Q: The target is a GNAT family N-acetyltransferase from Clostridium perfringens: ETVSKEYKDSVLELSERDFNPLKIIFFKEKDKIIGFATYIIYIDESGKSIILEYCINKEFRNKGLGKIAYSKLQEKMIKEGAKTIELTPTNKRNELFWKYNGFSNTRIFLQDGRTLLIKKLR

The starting nanobody, numbered sequentially along its chain, is: DVQLQASGGGSVQAGGSLRLSCVASQNIFRFNDIGWYRQVPGSQRERVALIAFKLTITAGSVEGRFTISRDNAKNSIYLQMNNLKPEDSAVYYCRAYSKRAYWGQGTQVTVSS

Computed backbone of the complex, before any changes:
Amino acid sequence: ETVSKEYKDSVLELSERDFNPLKIIFFKEKDKIIGFATYIIYIDESGKSIILEYCINKEFRNKGLGKIAYSKLQEKMIKEGAKTIELTPTNKRNELFWKYNGFSNTRIFLQDGRTLLIKKLR
Amino acid sequence: DVQLQASGGGSVQAGGSLRLSCVASQNIFRFNDIGWYRQVPGSQRERVALIAFKLTITAGSVEGRFTISRDNAKNSIYLQMNNLKPEDSAVYYCRAYSKRAYWGQGTQVTVSS
């Protein structure tokens, strides 16, 4: 994957801000990085949050690790003040993964027509 | 410190269009999440549109009618509002995050039937 300078600069600036910072986390199993996620929690919007990227490395897919990693991510986000999580699936298979993890359709669409999913956390 | 100046509001008949603008005193829109919010008296401020990193989100209540955009060369963000309805009447606020949250002063939109 090629990462642009503009992308790197955006991640750096968003992660360094004091309020509602972009968070980057890595999922590990036996000291191997199996994936990563990025997210933002908007504390000033009653804990609305967005998962911006969620990736499990290809060699670890289809082994149940994605659900386990999401569960750990969800618990971390709850502790950090998240009350809802919004995200957009990258394709139909990815959409089924999120719905399996308790996400539901919204009536909100991205400007490019992609569906926004939501999960209310308790 | 950074100042956001919102403009472009006004009165329009239902079905009409308006384009809101928000100009920043510094280059803060390039790498930050940005949005438009609206508020009617007695209600909570509602998110209408947001650009967050790679995602551009609009509220379901404005489904396909509003478009948020950014022009980094002009330090500006915009909200194109089409097919306006009386329920879109509100004060519209732009917001940006950088080191902290910044809000514009608001611009009134009034849609008459």

A: Every structure and outcome here is a computed prediction, with no binding measurements behind it.

Q: The first candidate is R95N+Y97A, in the binder's CDR3. What do the original residues touch?

A: Arg95 forms a salt bridge with target Glu45. Tyr97 lies against target Arg17, Phe19 and Tyr42 and hydrogen-bonds to Asn20 and Asp44. The candidate is predicted to bind worse and is dropped. It has no reliable pose, and either the lost charge or the lost ring could be responsible.

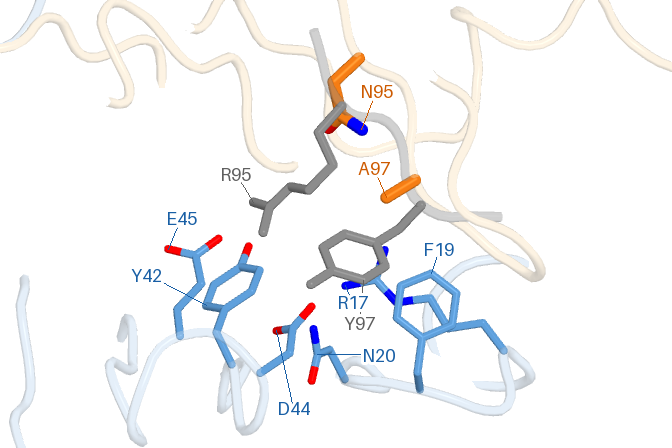
R95N+Y97A near target Arg17, Phe19, Asp44 and Glu45, with old side chains gray, new ones orange and target residues blue. In every panel, a dashed line is a polar contact in that particular model; a bond that most other predictions lack is treated as absent in the text.

Q: What about A101L, also in CDR3?

A: Ala101 has no lasting contact with the target. The leucine version is predicted to bind better and becomes the incumbent, the design that later replacements build on. Leu101 makes no steady contact either, so the gain has no direct explanation, although binder Arg47 switches its salt bridge from target Glu86 to Glu45.

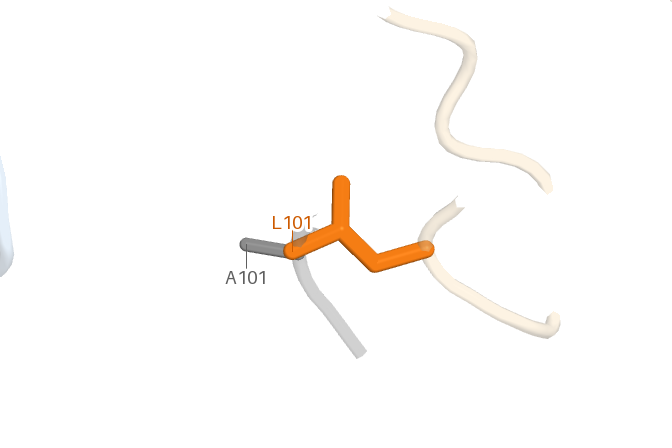
A101L, with no target residue near enough to draw.

Q: How does S98L+K99Y fare?

A: Ser98 grazes target Glu13, Leu14 and Arg17, while Lys99 pairs with target Glu16. Predicted binding is far worse, so the incumbent stays. No dependable pose emerges. Losing a positive charge and adding bulk beside an acidic helix may both hurt.

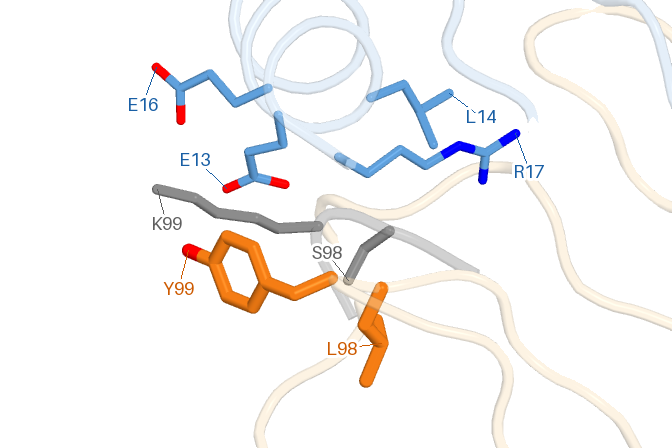
S98L+K99Y beside target Glu13, Leu14, Glu16 and Arg17.

Q: And F53V+Y97R?

A: Phe53, in CDR2, rests on target Tyr7, Ser10, Val11, Leu14, Leu22 and Leu52, and Tyr97 meets target Arg17 and Phe19. This pair is predicted to bind worse and is set aside. Its placement is uncertain, but valine may be too short for the greasy patch, and arginine may be repelled by target Arg17.

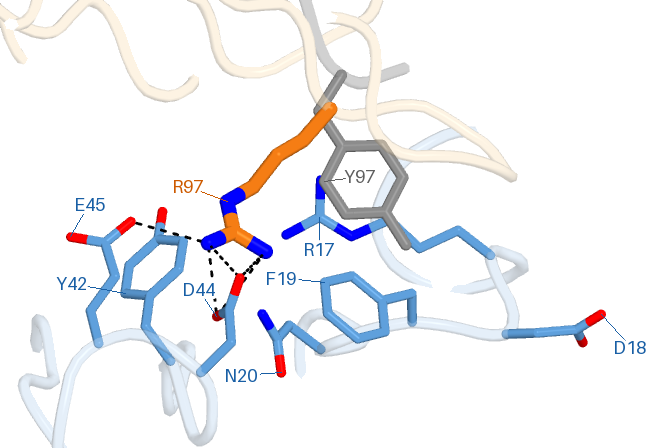
Y97R among target Arg17, Asp18, Phe19 and Asn20.

Q: What does S98W do?

A: It replaces the serine that skims the target helix around Glu13, and the candidate is predicted to bind worse. Trp98 leans on target Glu13, but binder Phe53 loses target Leu14 and Leu22, suggesting that the large ring nudges the interface out of place. Ser98 stays.

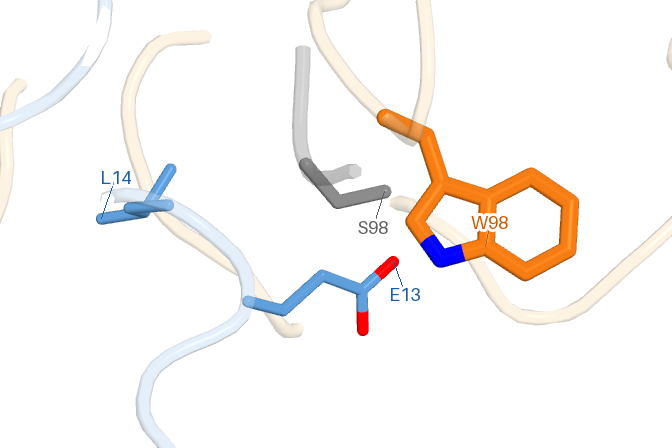
S98W next to target Glu13 and Leu14.

Q: What happens with F53G?

A: Phe53 covers the largely nonpolar patch around target Val11 and Leu14. With glycine, the design is predicted to bind worse, and the incumbent holds. Gly53 keeps no stable contact, which suggests that this patch needs a side chain to cover it.

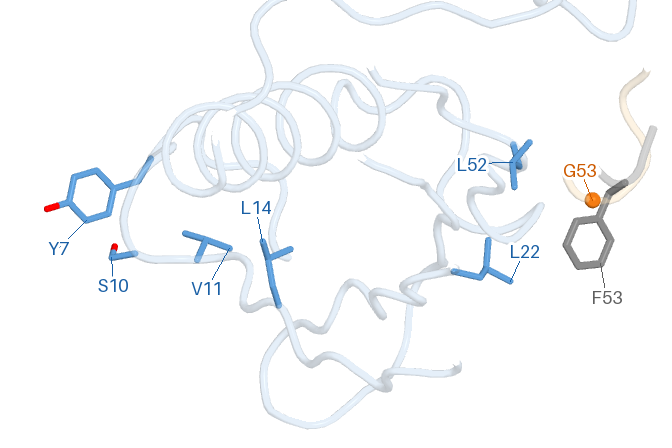
F53G facing target Tyr7, Ser10, Val11 and Leu14.

Q: How about A52L+R100K?

A: Binder Ala52 only brushes target Tyr42, Ile50 and Leu52, and Arg100 has no regular partner. The candidate is predicted to bind better, and both replacements carry forward. Binder Leu52 now nestles against the target's Ile40, Ile50 and Leu52, while Lys100 remains unengaged. Filling space over these hydrophobic strands is the likely benefit, though the two replacements are not separated.

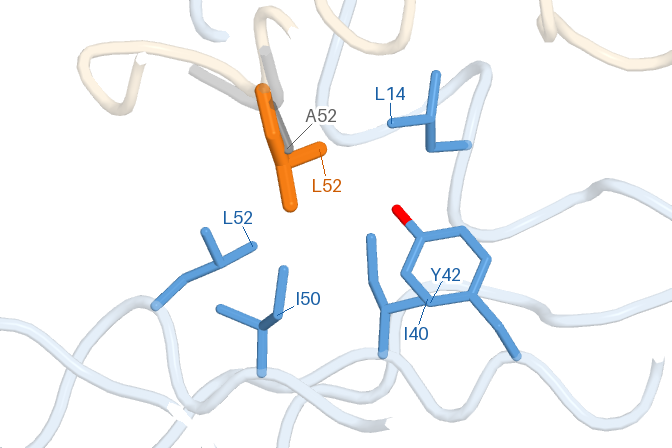
A52L against target Ile40, Tyr42, Ile50 and Leu52.

Q: What comes of F29S+Y97N?

A: Phe29, in CDR1, has no consistent contact. Tyr97 sits against target Arg17, Phe19 and Asn20 and hydrogen-bonds to the Phe19 backbone. Predicted to bind better, this pair becomes the incumbent. Asn97 keeps that bond and adds a backbone hydrogen bond to target Arg17. Binder Asn32 gains target Glu13 and Leu14, while Phe53 loses target Val11 and Leu14. The loops may be settling differently, through either replacement or both.

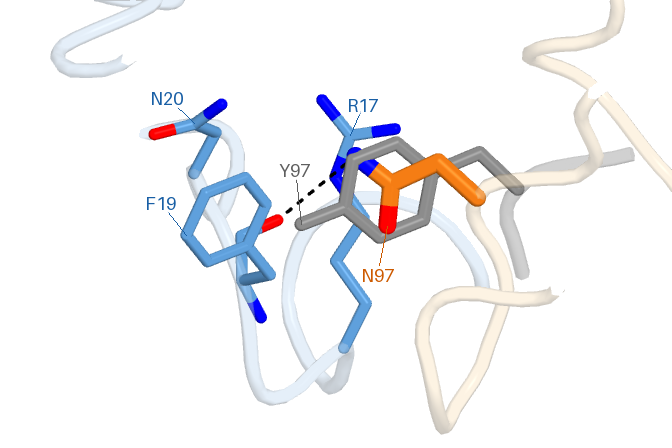
Y97N beside target Arg17, Phe19 and Asn20.

Q: And L52A+N97Y?

A: Binder Leu52 touches target Leu14, Ile40, Ile50 and Leu52, and Asn97 bonds to target Arg17 and Phe19. Restoring both starting residues gives a design predicted to bind far worse, so it is discarded. Ala52 hardly reaches the strands, Tyr97 lacks the backbone bond to Arg17, and binder Lys99 loses its salt bridge with target Asp18. Both reversals plausibly contribute.

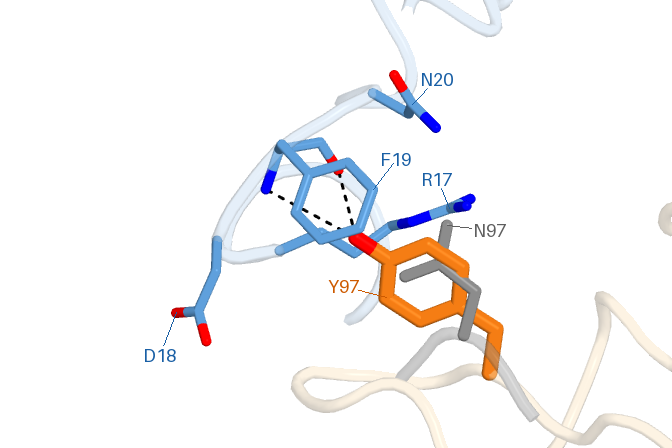
N97Y by target Arg17, Asp18, Phe19 and Asn20.

Q: What does N32I change in CDR1?

A: Asn32 hydrogen-bonds to target Ser10 and Glu13 and touches Leu14. The isoleucine version is predicted to bind worse and is not kept. Ile32 reaches the same residues, but its side chain cannot form hydrogen bonds, which probably accounts for the loss.

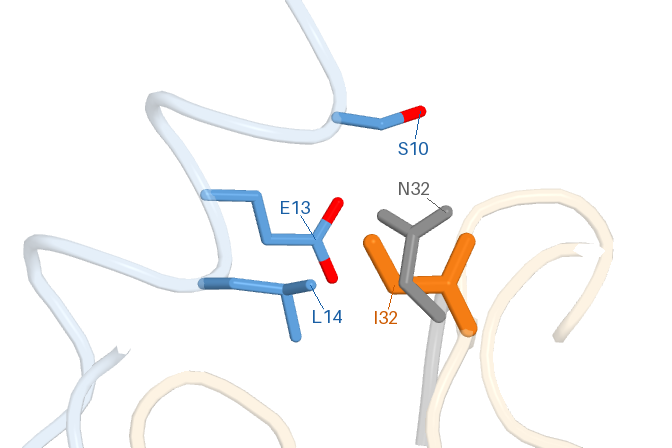
N32I against target Ser10, Glu13 and Leu14.

Q: How does D33Q+F53H turn out?

A: Asp33 makes a salt bridge with target Arg17 and a hydrogen bond to Tyr42, while Phe53 now touches target Tyr7 and Ser10. The prediction is for far worse binding, and the incumbent remains. Without a trustworthy pose the cause is unclear, but glutamine gives up the charge that pairs with Arg17, and histidine is more polar than phenylalanine.

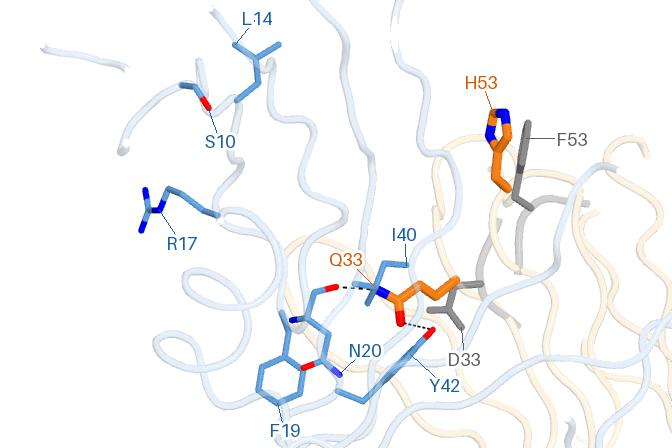
D33Q+F53H near target Ser10, Leu14, Arg17 and Tyr42.

Q: What about F53L?

A: The ring being replaced again lies on target Tyr7 and Ser10. This candidate is predicted to bind better and takes over as incumbent. Leu53 contacts target Ser10 and Leu14. Leucine may fit this helix face more easily than a flat ring while supplying the nonpolar bulk that glycine lacks.

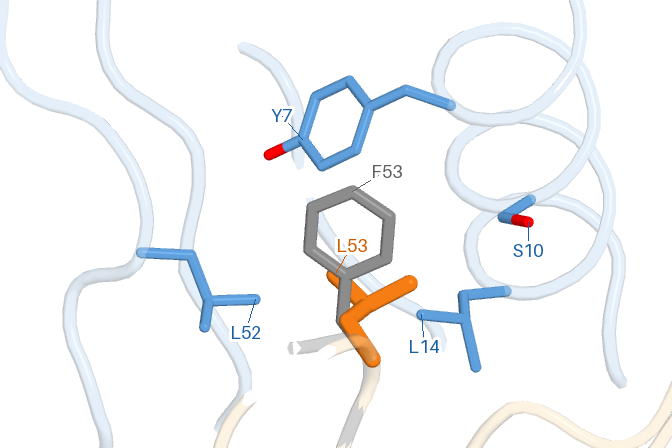
F53L with target Tyr7, Ser10, Leu14 and Leu52.

Q: And I57F, further along CDR2?

A: Ile57 rests on target Leu110. Predicted binding is about the same, so isoleucine stays. Phe57 also reaches target Ile50 and Leu116, but these extra contacts bring no evident benefit.

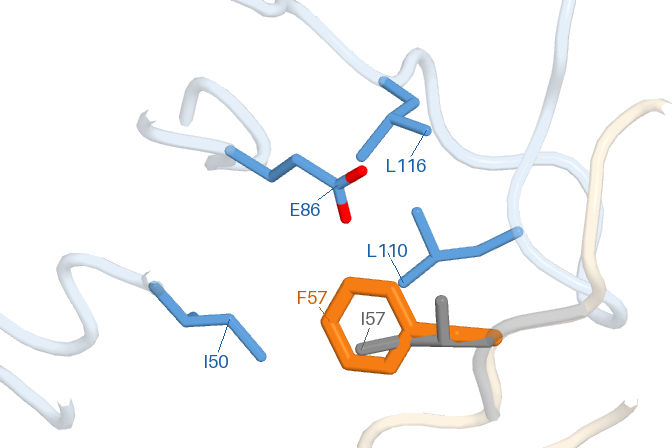
I57F among target Ile50, Glu86, Leu110 and Leu116.

Q: What does L52Y do?

A: Binder Leu52 sits on the target's Ile40, Ile50 and Leu52. With tyrosine there, the design is predicted to bind far worse and is rejected. No convincing pose is found. A site that suits leucine may have no room for a long ring with a polar tip.

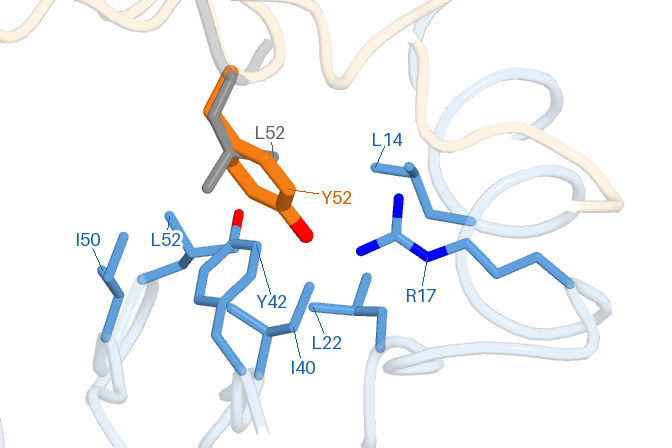
L52Y near target Leu14, Ile40, Tyr42, Ile50 and Leu52.

Q: How does N97Q compare?

A: Asn97 hydrogen-bonds to target Arg17 and the backbone of Phe19. The longer amide is predicted to bind worse, so asparagine is retained. Gln97 still bonds to both, but the backbone bond to Arg17 is gone, and binder Ser98 loses its hydrogen bond to target Glu13. The extra carbon may shift CDR3.

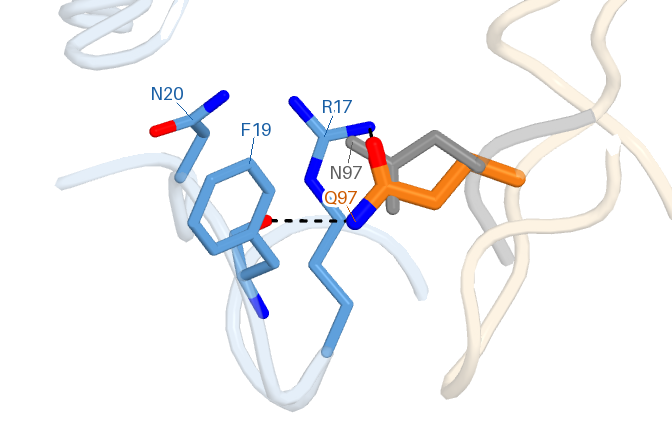
N97Q alongside target Arg17, Phe19 and Asn20.

Q: And N32T+N97Q?

A: Asn32 bonds to target Ser10 and Glu13, and Asn97 to target Arg17 and Phe19. This combination is predicted to bind far worse, leaving the incumbent in place. Gln97 behaves as before, while Thr32 merely touches Ser10. Since the drop exceeds that of N97Q alone, N32T appears to add its own cost, probably through the lost hydrogen bonds.

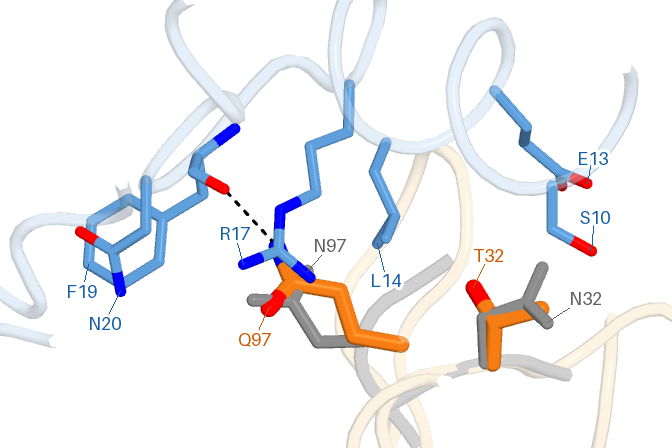
N32T+N97Q with target Ser10, Glu13, Arg17 and Phe19.

Q: What happens with L101Y?

A: Leu101 by now lies against target Phe19. The tyrosine candidate is predicted to bind worse and is not adopted. Tyr101 keeps that contact and others appear elsewhere, but binder Asn32 loses its bond to target Glu13, and binder Leu52 loses target Ile50. Accommodating the ring may disturb those sites.

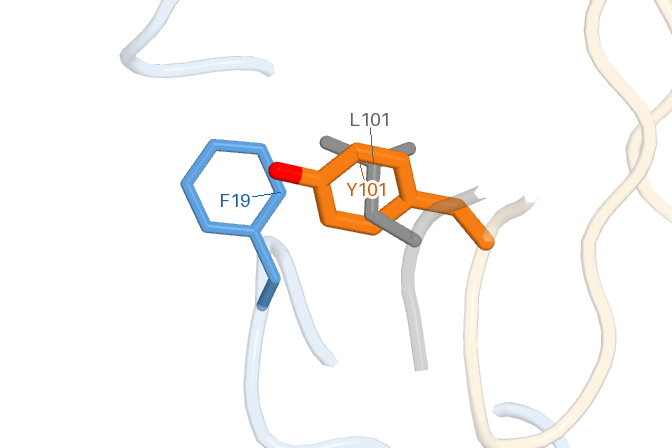
L101Y next to target Phe19.

Q: Which design is best overall?

A: It is the incumbent, carrying F29S+A52L+F53L+Y97N+R100K+A101L. It is predicted to bind far better than the start, with a confidently modelled interface.

Its sequence is: DVQLQASGGGSVQAGGSLRLSCVASQNISRFNDIGWYRQVPGSQRERVALILLKLTITAGSVEGRFTISRDNAKNSIYLQMNNLKPEDSAVYYCRANSKKLYWGQGTQVTVSS

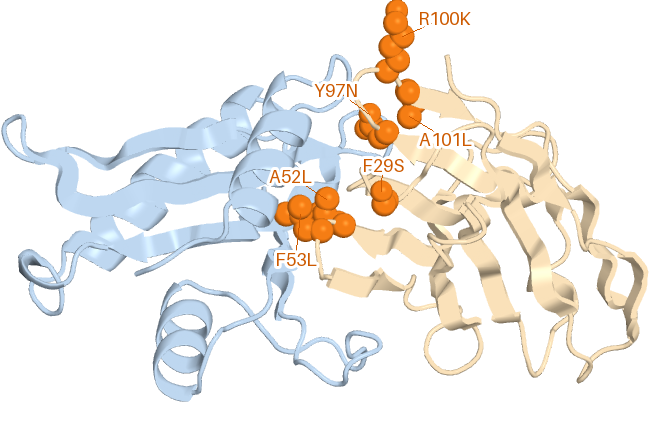
The whole final complex, with the target pale blue, the binder pale orange and side chains that differ from the start as orange spheres.

Q: What does this target want from a binder?

A: The predictions favor medium-sized aliphatic side chains in CDR2: Leu52 over the target's Ile40, Ile50 and Leu52, and Leu53 against target Ser10 and Leu14. Leucine is also preferred to alanine or tyrosine at binder position 101, beside target Phe19.

Around these, they favor short polar side chains: Asn32 bonding to target Ser10 and Glu13, Asp33 pairing with target Arg17, Asn97 on the target's Arg17 to Phe19 loop, and a small Ser98 by target Glu13. Binder Arg47, Arg95 and Lys99 supply positive charge for the target's acidic Asp18, Asp44 and Glu45, although neither they nor Asp33 are ever replaced alone.

They disfavor glycine at binder position 53, large rings at 52, 98 or 101, glutamine at 97, and giving up the hydrogen bonds at 32.